Side-chain preferences of a minibinder against ribosomal protein bS20

The site on bS20, a small ribosomal subunit protein from Ehrlichia canis, is a helical surface where leucine, valine and alanine lie among many lysines and arginines. A binder must therefore accommodate nonpolar patches and positive charge side by side. All structures and binding effects described here are computed, and none has been tested by experiment.

Target sequence: MANHPSAKKMIKVIKKRTMVNRMRKSRAHNYVKKFLLALAAGNKELMVETFKKAESNLHKCVNKKIIHRNTAARKISRMALKLKTFDLQQQAKAL

Starting binder, 78 residues: MSVAERLLLIVIEELEWLIRRTKSPRKKRKFRRELRKARRLLRRAQHSSDPRFHKYALGMTVAIEQDVDEMDDEDDDD

A model of the two together, with the target as the first chain:
């Protein structure tokens, strides 16, 4: 029973799912990196775009149980704080 | 001020805030280590006009921020 064809198919599915989840986590981290680079460049349009994509990919990771909900919320909150700080700095320059 | 220097100032400010609010001595030590790295990079960037160094410093600063993000995600432990 343990070595019948459906057990072997389950092992292959688990390996594929593990690789896909690794790629999802990596994609989320890459958008966080792109957000940081946009922040450093002072490009607010790109900051907003990459923030939305990072948030979306982090939520996908939560939905697939790759990361905890609180982990995603913390990362999103820290990015939002950096965007707010950027906006406040831009207001200060305008004076 | 270069792109790298702007990001370094933001990261330094974040690290100083995290150090003040973190209760775990182990996490405080990790944040202080990253803060020293960021401060050294900023000082070197302020004294260098070499664009190759500023590109390197930008990459290092992104890495520091990602490490800080992972450290902050760790459970506070003993």
């Amino acid at each position: 029973m343990a070595n019948h064809p459906s057990a072997k198919k389950m092992i292959k599915v688990i390996k594929k799912r593990t690789m896909v989840n690794r790629m999802r986590k990596s994609r989320a981290h890459n958008y966080v990196k792109k957000f940081l680079l946009a922040l450093a460049a002072g490009n607010k349009e790109l900051m907003v775009e990459t923030f939305k994509k990072a948030e979306s990919n982090l939520h996908k990771c939560v939905n697939k149980k790759i990361i905890h909900r609180n982990t995603a919320a913390r990362k999103i909150s820290r990015m939002a704080l950096k965007l707010k700080t950027f906006d406040l700095q831009q207001q200060a320059k305008a004076l | 001020m270069s792109v790298a220097e702007r990001l370094l100032l933001i990261v330094i400010e974040e690290l100083e805030w995290l150090i003040r609010r973190t209760k775990s001595p182990r996490k405080k030590r990790k944040f202080r280590r990253e803060l020293r790295k960021a401060r050294r990079l900023l000082r070197r960037a302020q004294h260098s006009s070499d664009p190759r160094f500023h590109k390197y410093a930008l990459g290092m600063t992104v890495a520091i921020e990602q490490d800080v993000d992972e450290m902050d995600d760790e459970d506070d432990d003993d």

The binder faces the target with helices 1 and 3. Each variant is made from, and compared with, the current lead, which is initially the starting binder.

1. Glu14Trp replaces a helix 1 glutamate that forms salt bridges with target Arg78 and Lys82. Should it be adopted, the target is predicted to be held far more weakly. The variant has no reliable bound position, probably because a bulky, neutral ring cannot replace the charge pairing.

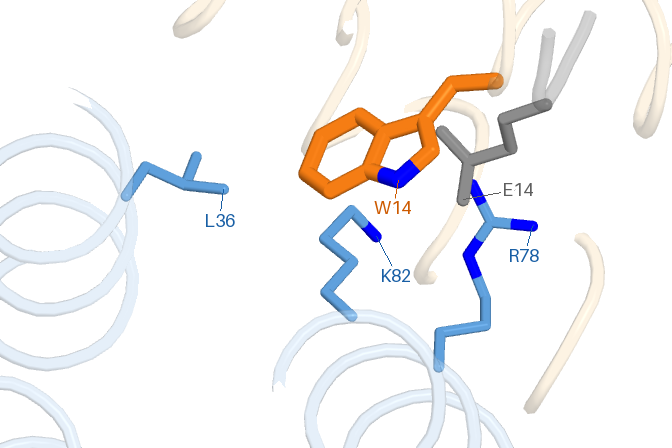
Glu14Trp laid onto the lead's pose, with the old side chain gray, the new one orange, and target Leu36, Arg78 and Lys82 blue. Only one of the repeated predictions is pictured each time, with dashes for its possible hydrogen bonds; the text follows the consensus of the predictions, so the two can differ.

2. Val62Ser changes a helix 3 valine resting against target Lys33 and Leu37. Were the binder to take it on, the expected result would be a loss of binding. No dependable complex emerges, and the small polar serine is likely a poor partner for leucine and the hydrocarbon stem of lysine.

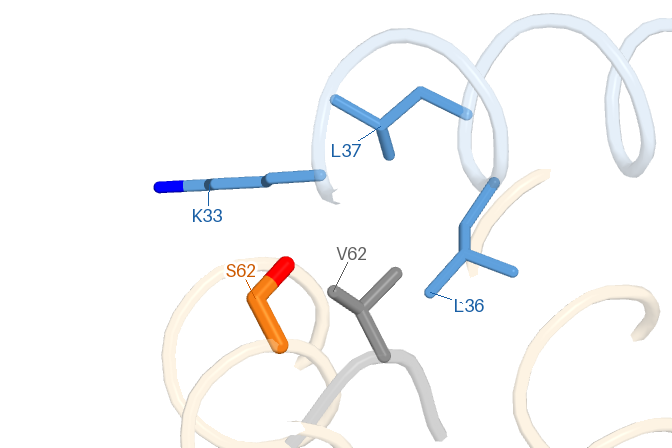
Val62Ser beside target Lys33, Leu36 and Leu37.

3. Trp17Ser removes a helix 1 tryptophan that has no consistent contact with the target. For this variant, the modeled interface binds better, and it becomes the current lead. Ser17 also makes no lasting contact, but binder Gln66 gains a hydrogen bond to the backbone of target His29. The benefit appears to be indirect.

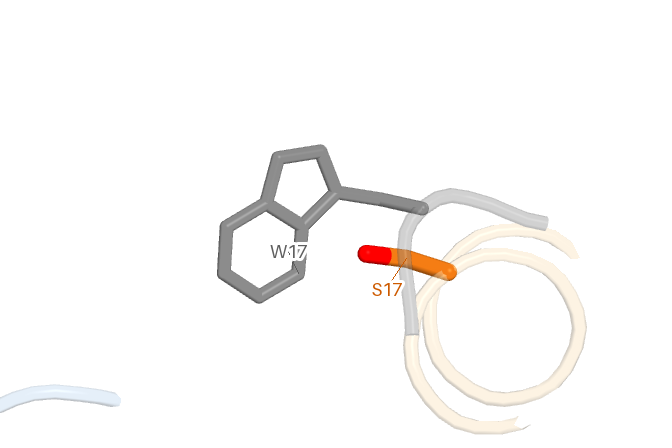
Trp17Ser, with no target residue near enough to draw.

4. Glu65Leu replaces a helix 3 glutamate that touches target Leu36 and pairs with Lys82. Predicted affinity for the target: greatly worsened. The binder cannot be placed with confidence, suggesting that this lead depends on the salt bridge.

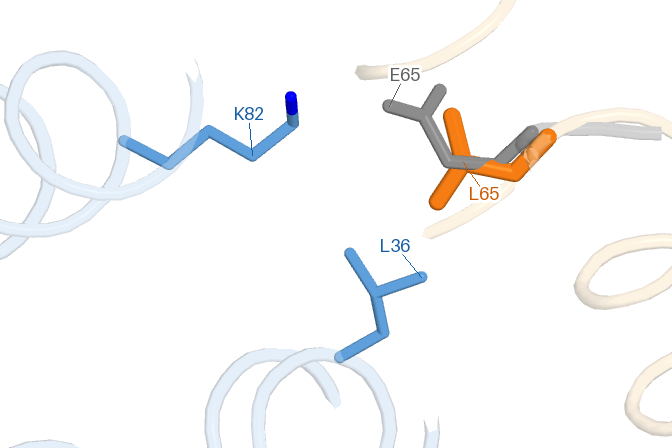
Glu65Leu laid onto the lead's pose, near target Leu36 and Lys82.

5. Arg6Val shortens a helix 1 arginine that only grazes target Ala40. Modeled against the target, the variant shows a large loss in affinity. Its placement is uncertain, and so light a contact does not explain the loss, though valine's weak preference for helices may contribute.

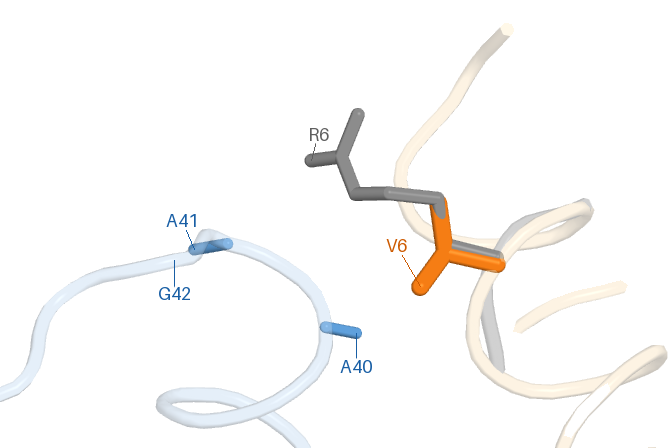
Arg6Val laid onto the lead's pose, near target Ala40, Ala41 and Gly42.

6. Asp69Leu replaces a helix 3 aspartate that lies against target Lys75 and forms salt bridges with it and Arg78. This binder is predicted to bind far more avidly than the current lead, and takes its place. Leu69 nestles against target Lys75, Arg78 and Met79, the backbones of binder Val68 and Leu69 hydrogen-bond to Arg78, and binder Gln66 reaches target Val32. Covering the methionine and the stems of the basic residues apparently outweighs the lost salt bridges, including that from binder Glu14 to target Arg78.

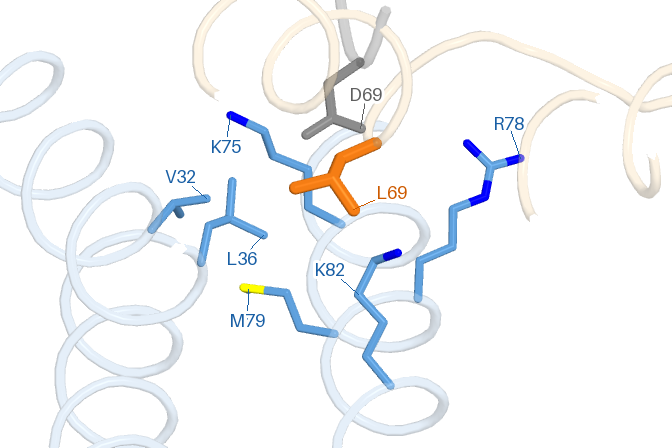
Asp69Leu among target Val32, Leu36, Lys75, Arg78, Met79 and Lys82.

7. Ile10Met alters a helix 1 isoleucine in contact with target Leu39. Should it be adopted, the target is expected to be held more weakly. Met10 still meets Leu39, while binder Leu69 trades target Met79 for Leu36. The stiffer, branched isoleucine may seat the binder better.

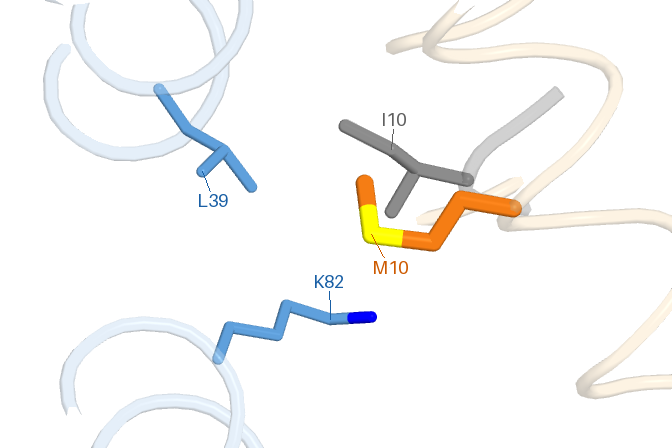
Ile10Met beside target Leu39 and Lys82.

8. Leu69Ser removes the leucine lying against target Lys75, Arg78 and Met79. Were the binder to take it on, the predicted result would be a large loss of binding. Ser69 hydrogen-bonds to Lys75 and Arg78 but gives up the packing, which suggests that nonpolar bulk is worth more here than polar bonds.

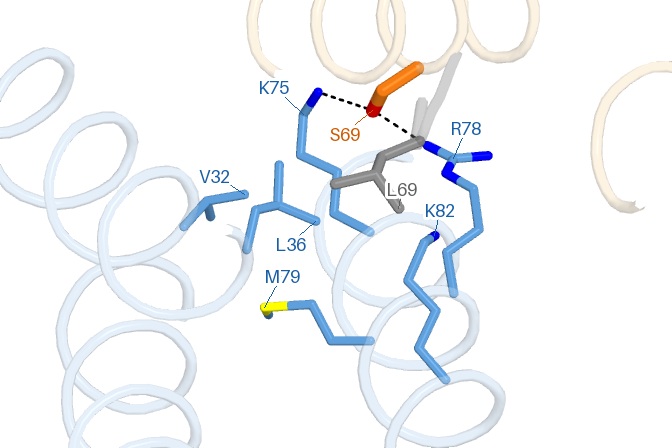
Leu69Ser among target Val32, Leu36, Lys75, Arg78, Met79 and Lys82.

9. Leu69Phe puts an aromatic ring in place of the same leucine. For this variant, the modeled interface binds far worse. The binder shifts, Phe69 meets target His29, Val32 and Lys75, and binder Glu65 and Gln66 lose their respective bonds to target Lys82 and the His29 backbone. Shape evidently matters as well as hydrophobicity.

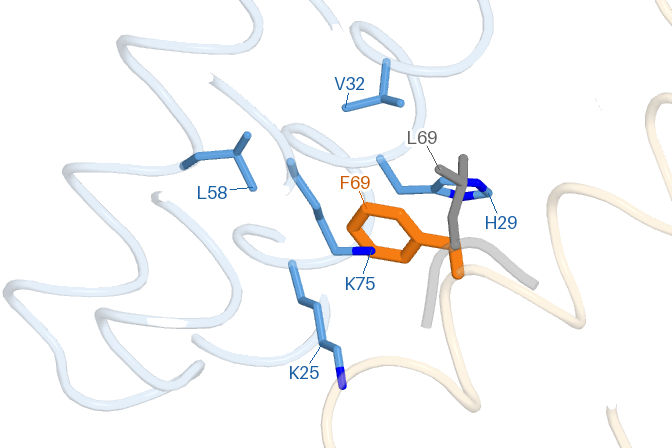
Leu69Phe, with the lead laid onto the new pose, near target Lys25, His29, Val32, Leu58 and Lys75.

10. Glu70Trp replaces a helix 3 glutamate that touches target Thr71, pairs with Lys75 and bonds through its backbone to Arg74. Computed affinity for the target: much worsened. Trp70 spreads over target Lys25, Ala28, His29, Leu58 and Lys75, but the backbone bonds from binder Val68 and Leu69 to target Arg78 disappear. The added surface seemingly cannot repay these and the lost salt bridge.

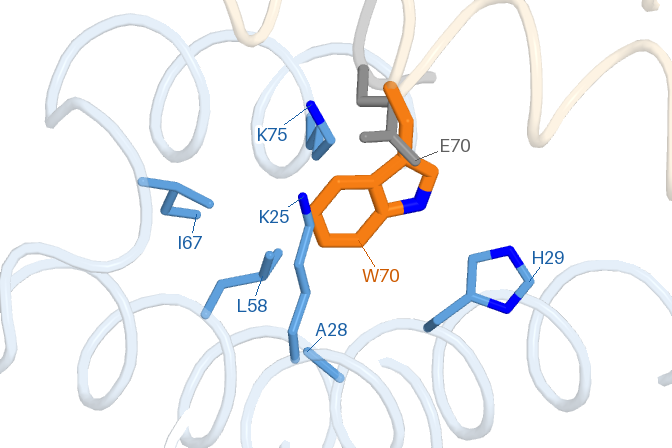
Glu70Trp, with the lead laid onto the new pose, near target Lys25, Ala28, His29, Leu58, Ile67 and Lys75.

11. Glu70Arg reverses the charge of that same partner of target Lys75. Assessed against the target, the variant shows a large predicted loss in affinity. No convincing bound arrangement is found, plausibly because the nearby basic residues repel arginine.

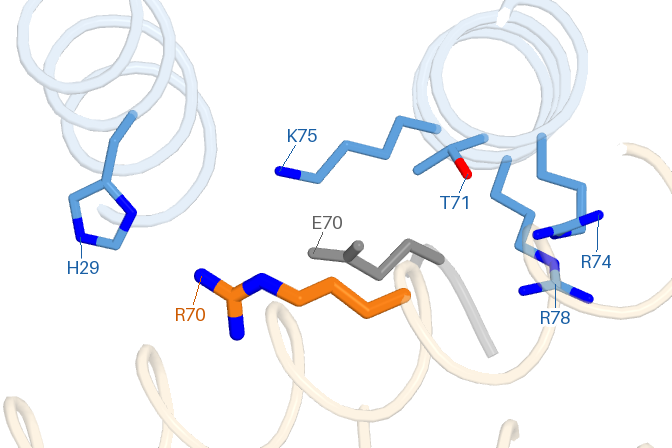
Glu70Arg laid onto the lead's pose, near target His29, Thr71, Arg74, Lys75 and Arg78.

12. Leu69Gln places an amide where leucine contacts target Lys75, Arg78 and Met79. This binder is expected to bind far less avidly than the current lead. Gln69 makes only a hydrogen bond to Lys75, and binder Gln66 loses its hold on target Val32 and the His29 backbone. As with serine, a polar bond seems a poor exchange for packing.

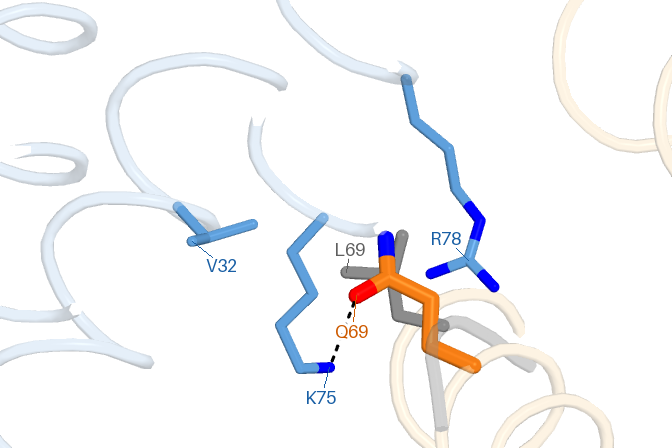
Leu69Gln, with the lead laid onto the new pose, near target Val32, Lys75 and Arg78.

13. Leu69Arg brings a positive charge to the same position. Should it be adopted, the target is predicted to be held much more weakly. The complex is poorly defined, consistent with repulsion from target Lys75 and Arg78.

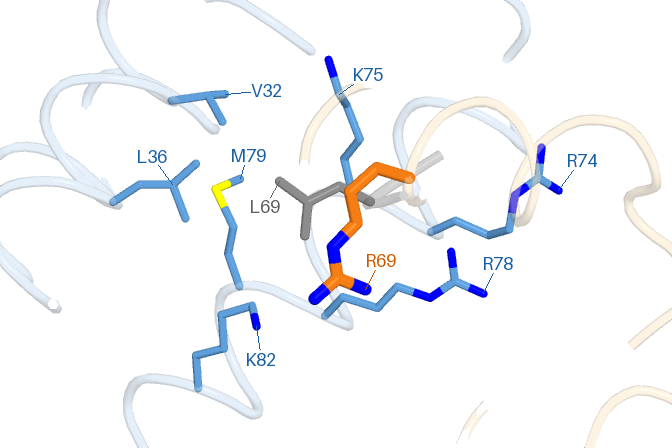
Leu69Arg laid onto the lead's pose, near target residues including Arg74, Lys75, Arg78 and Met79.

14. Asp72Glu lengthens a helix 3 aspartate that just brushes target Arg74. Were the binder to take it on, the computed result would be a large loss of binding. Glu72 rests on Arg74 and pairs with target Arg78, which loses its bonds to the backbones of binder Val68 and Leu69 and now lies near binder Arg21. The longer acid may draw Arg78 out of a better arrangement.

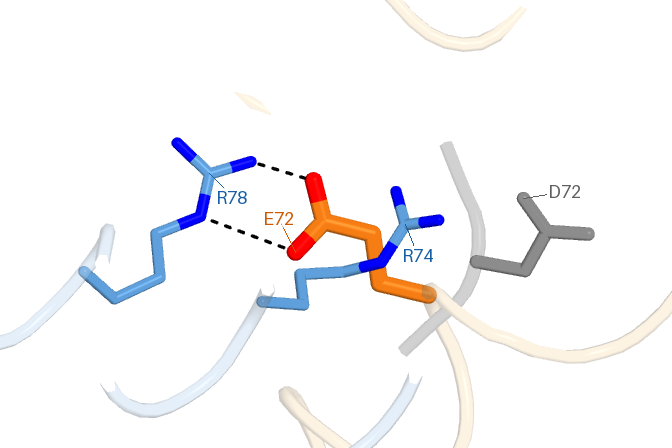
Asp72Glu beside target Arg74 and Arg78.

15. Gln66Ser shortens a helix 3 glutamine that hydrogen-bonds to target His29 and lies against it and Val32. For this variant, the interface is predicted to bind far worse. No trustworthy pose results, and serine is probably too short to keep those contacts.

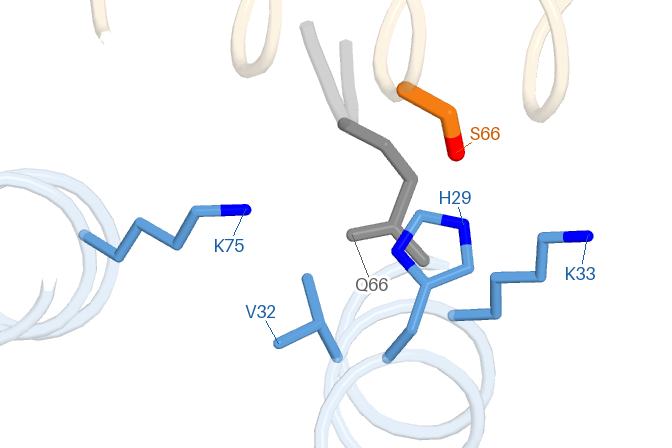
Gln66Ser beside target His29, Val32, Lys33 and Lys75.

16. Met71Trp enlarges a helix 3 residue whose backbone hydrogen-bonds to target Arg78. Predicted affinity for the target: sharply worsened. Trp71 finds no stable partner, binder Val68 and Leu69 lose their backbone bonds to Arg78, and Leu69 leaves target Met79. The ring may disturb how this stretch of helix sits.

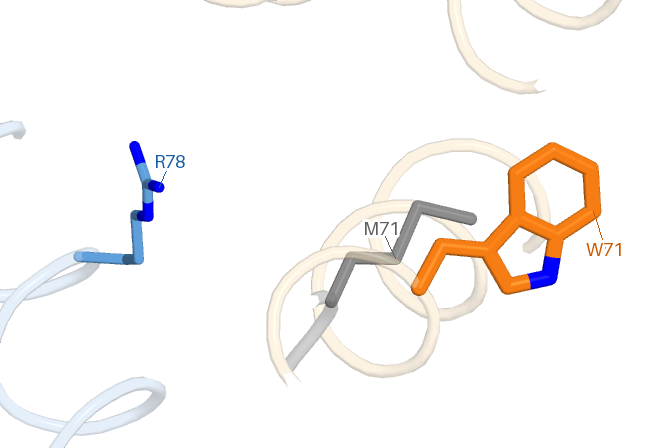
Met71Trp beside target Arg78.

17. Glu65Leu, now made alongside Leu69, again replaces the glutamate that touches target Leu36 and pairs with Lys82. Modeled against the target, the variant shows a gain in affinity and becomes the current lead. The binder shifts, setting Leu65 against target Lys33 and Leu36, and binder Leu7 against target Leu36 and Leu37. Only Asp69Leu separates this variant from variant 4, so Leu69 probably supplies the anchoring that lets a salt bridge be traded for nonpolar contact.

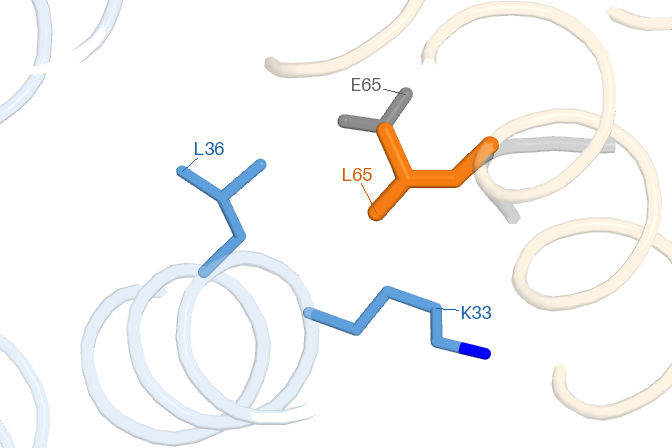
Glu65Leu, with the earlier binder laid onto the new pose, near target Lys33 and Leu36.

18. Glu70Tyr replaces a glutamate that, in the shifted pose, pairs with target Lys25 and touches His29. This binder is expected to bind about as avidly as the current lead, which is retained. Tyr70 lies against both residues and hydrogen-bonds to target Ser26, perhaps offsetting the lost salt bridge.

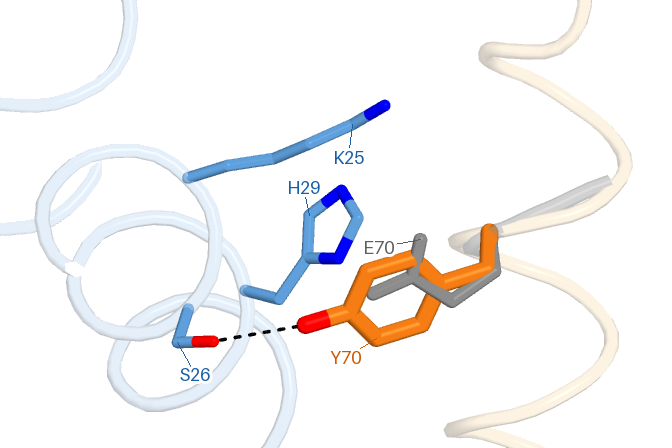
Glu70Tyr beside target Lys25, Ser26 and His29.

The best design carries Trp17Ser, Glu65Leu and Asp69Leu. Its interface is modeled with confidence, and it is predicted to bind far better than the starting binder.

Final sequence: MSVAERLLLIVIEELESLIRRTKSPRKKRKFRRELRKARRLLRRAQHSSDPRFHKYALGMTVAILQDVLEMDDEDDDD

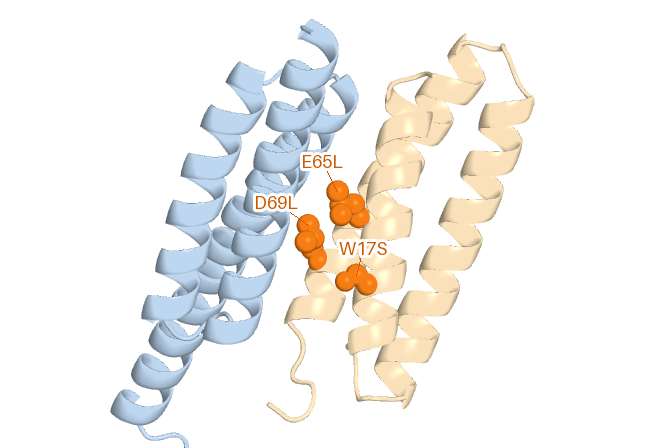
The final complex, with the target pale blue, the binder pale orange and the substituted side chains as orange spheres.

The predictions favor a nonpolar center, with binder Leu7, Ile10, Val62 and Leu65 covering the target helix from Lys33 to Ala40. At binder position 69, leucine is strongly preferred to the acidic, polar, basic and aromatic residues tried, and Leu65 helps only in its presence. Around this center, they favor an acid at binder position 14 for target Arg78 and Lys82, the reach of glutamine at 66, arginine over valine at 6, and serine over tryptophan at 17. Position 70 accepts glutamate or tyrosine in the final pose.

The predictions argue against positive charge at binder positions 69 and 70, a longer acid at 72, and tryptophan at 14, 70 or 71. Those comparisons come from earlier leads, however, and position 65 shows that a preference can reverse once a neighboring residue changes.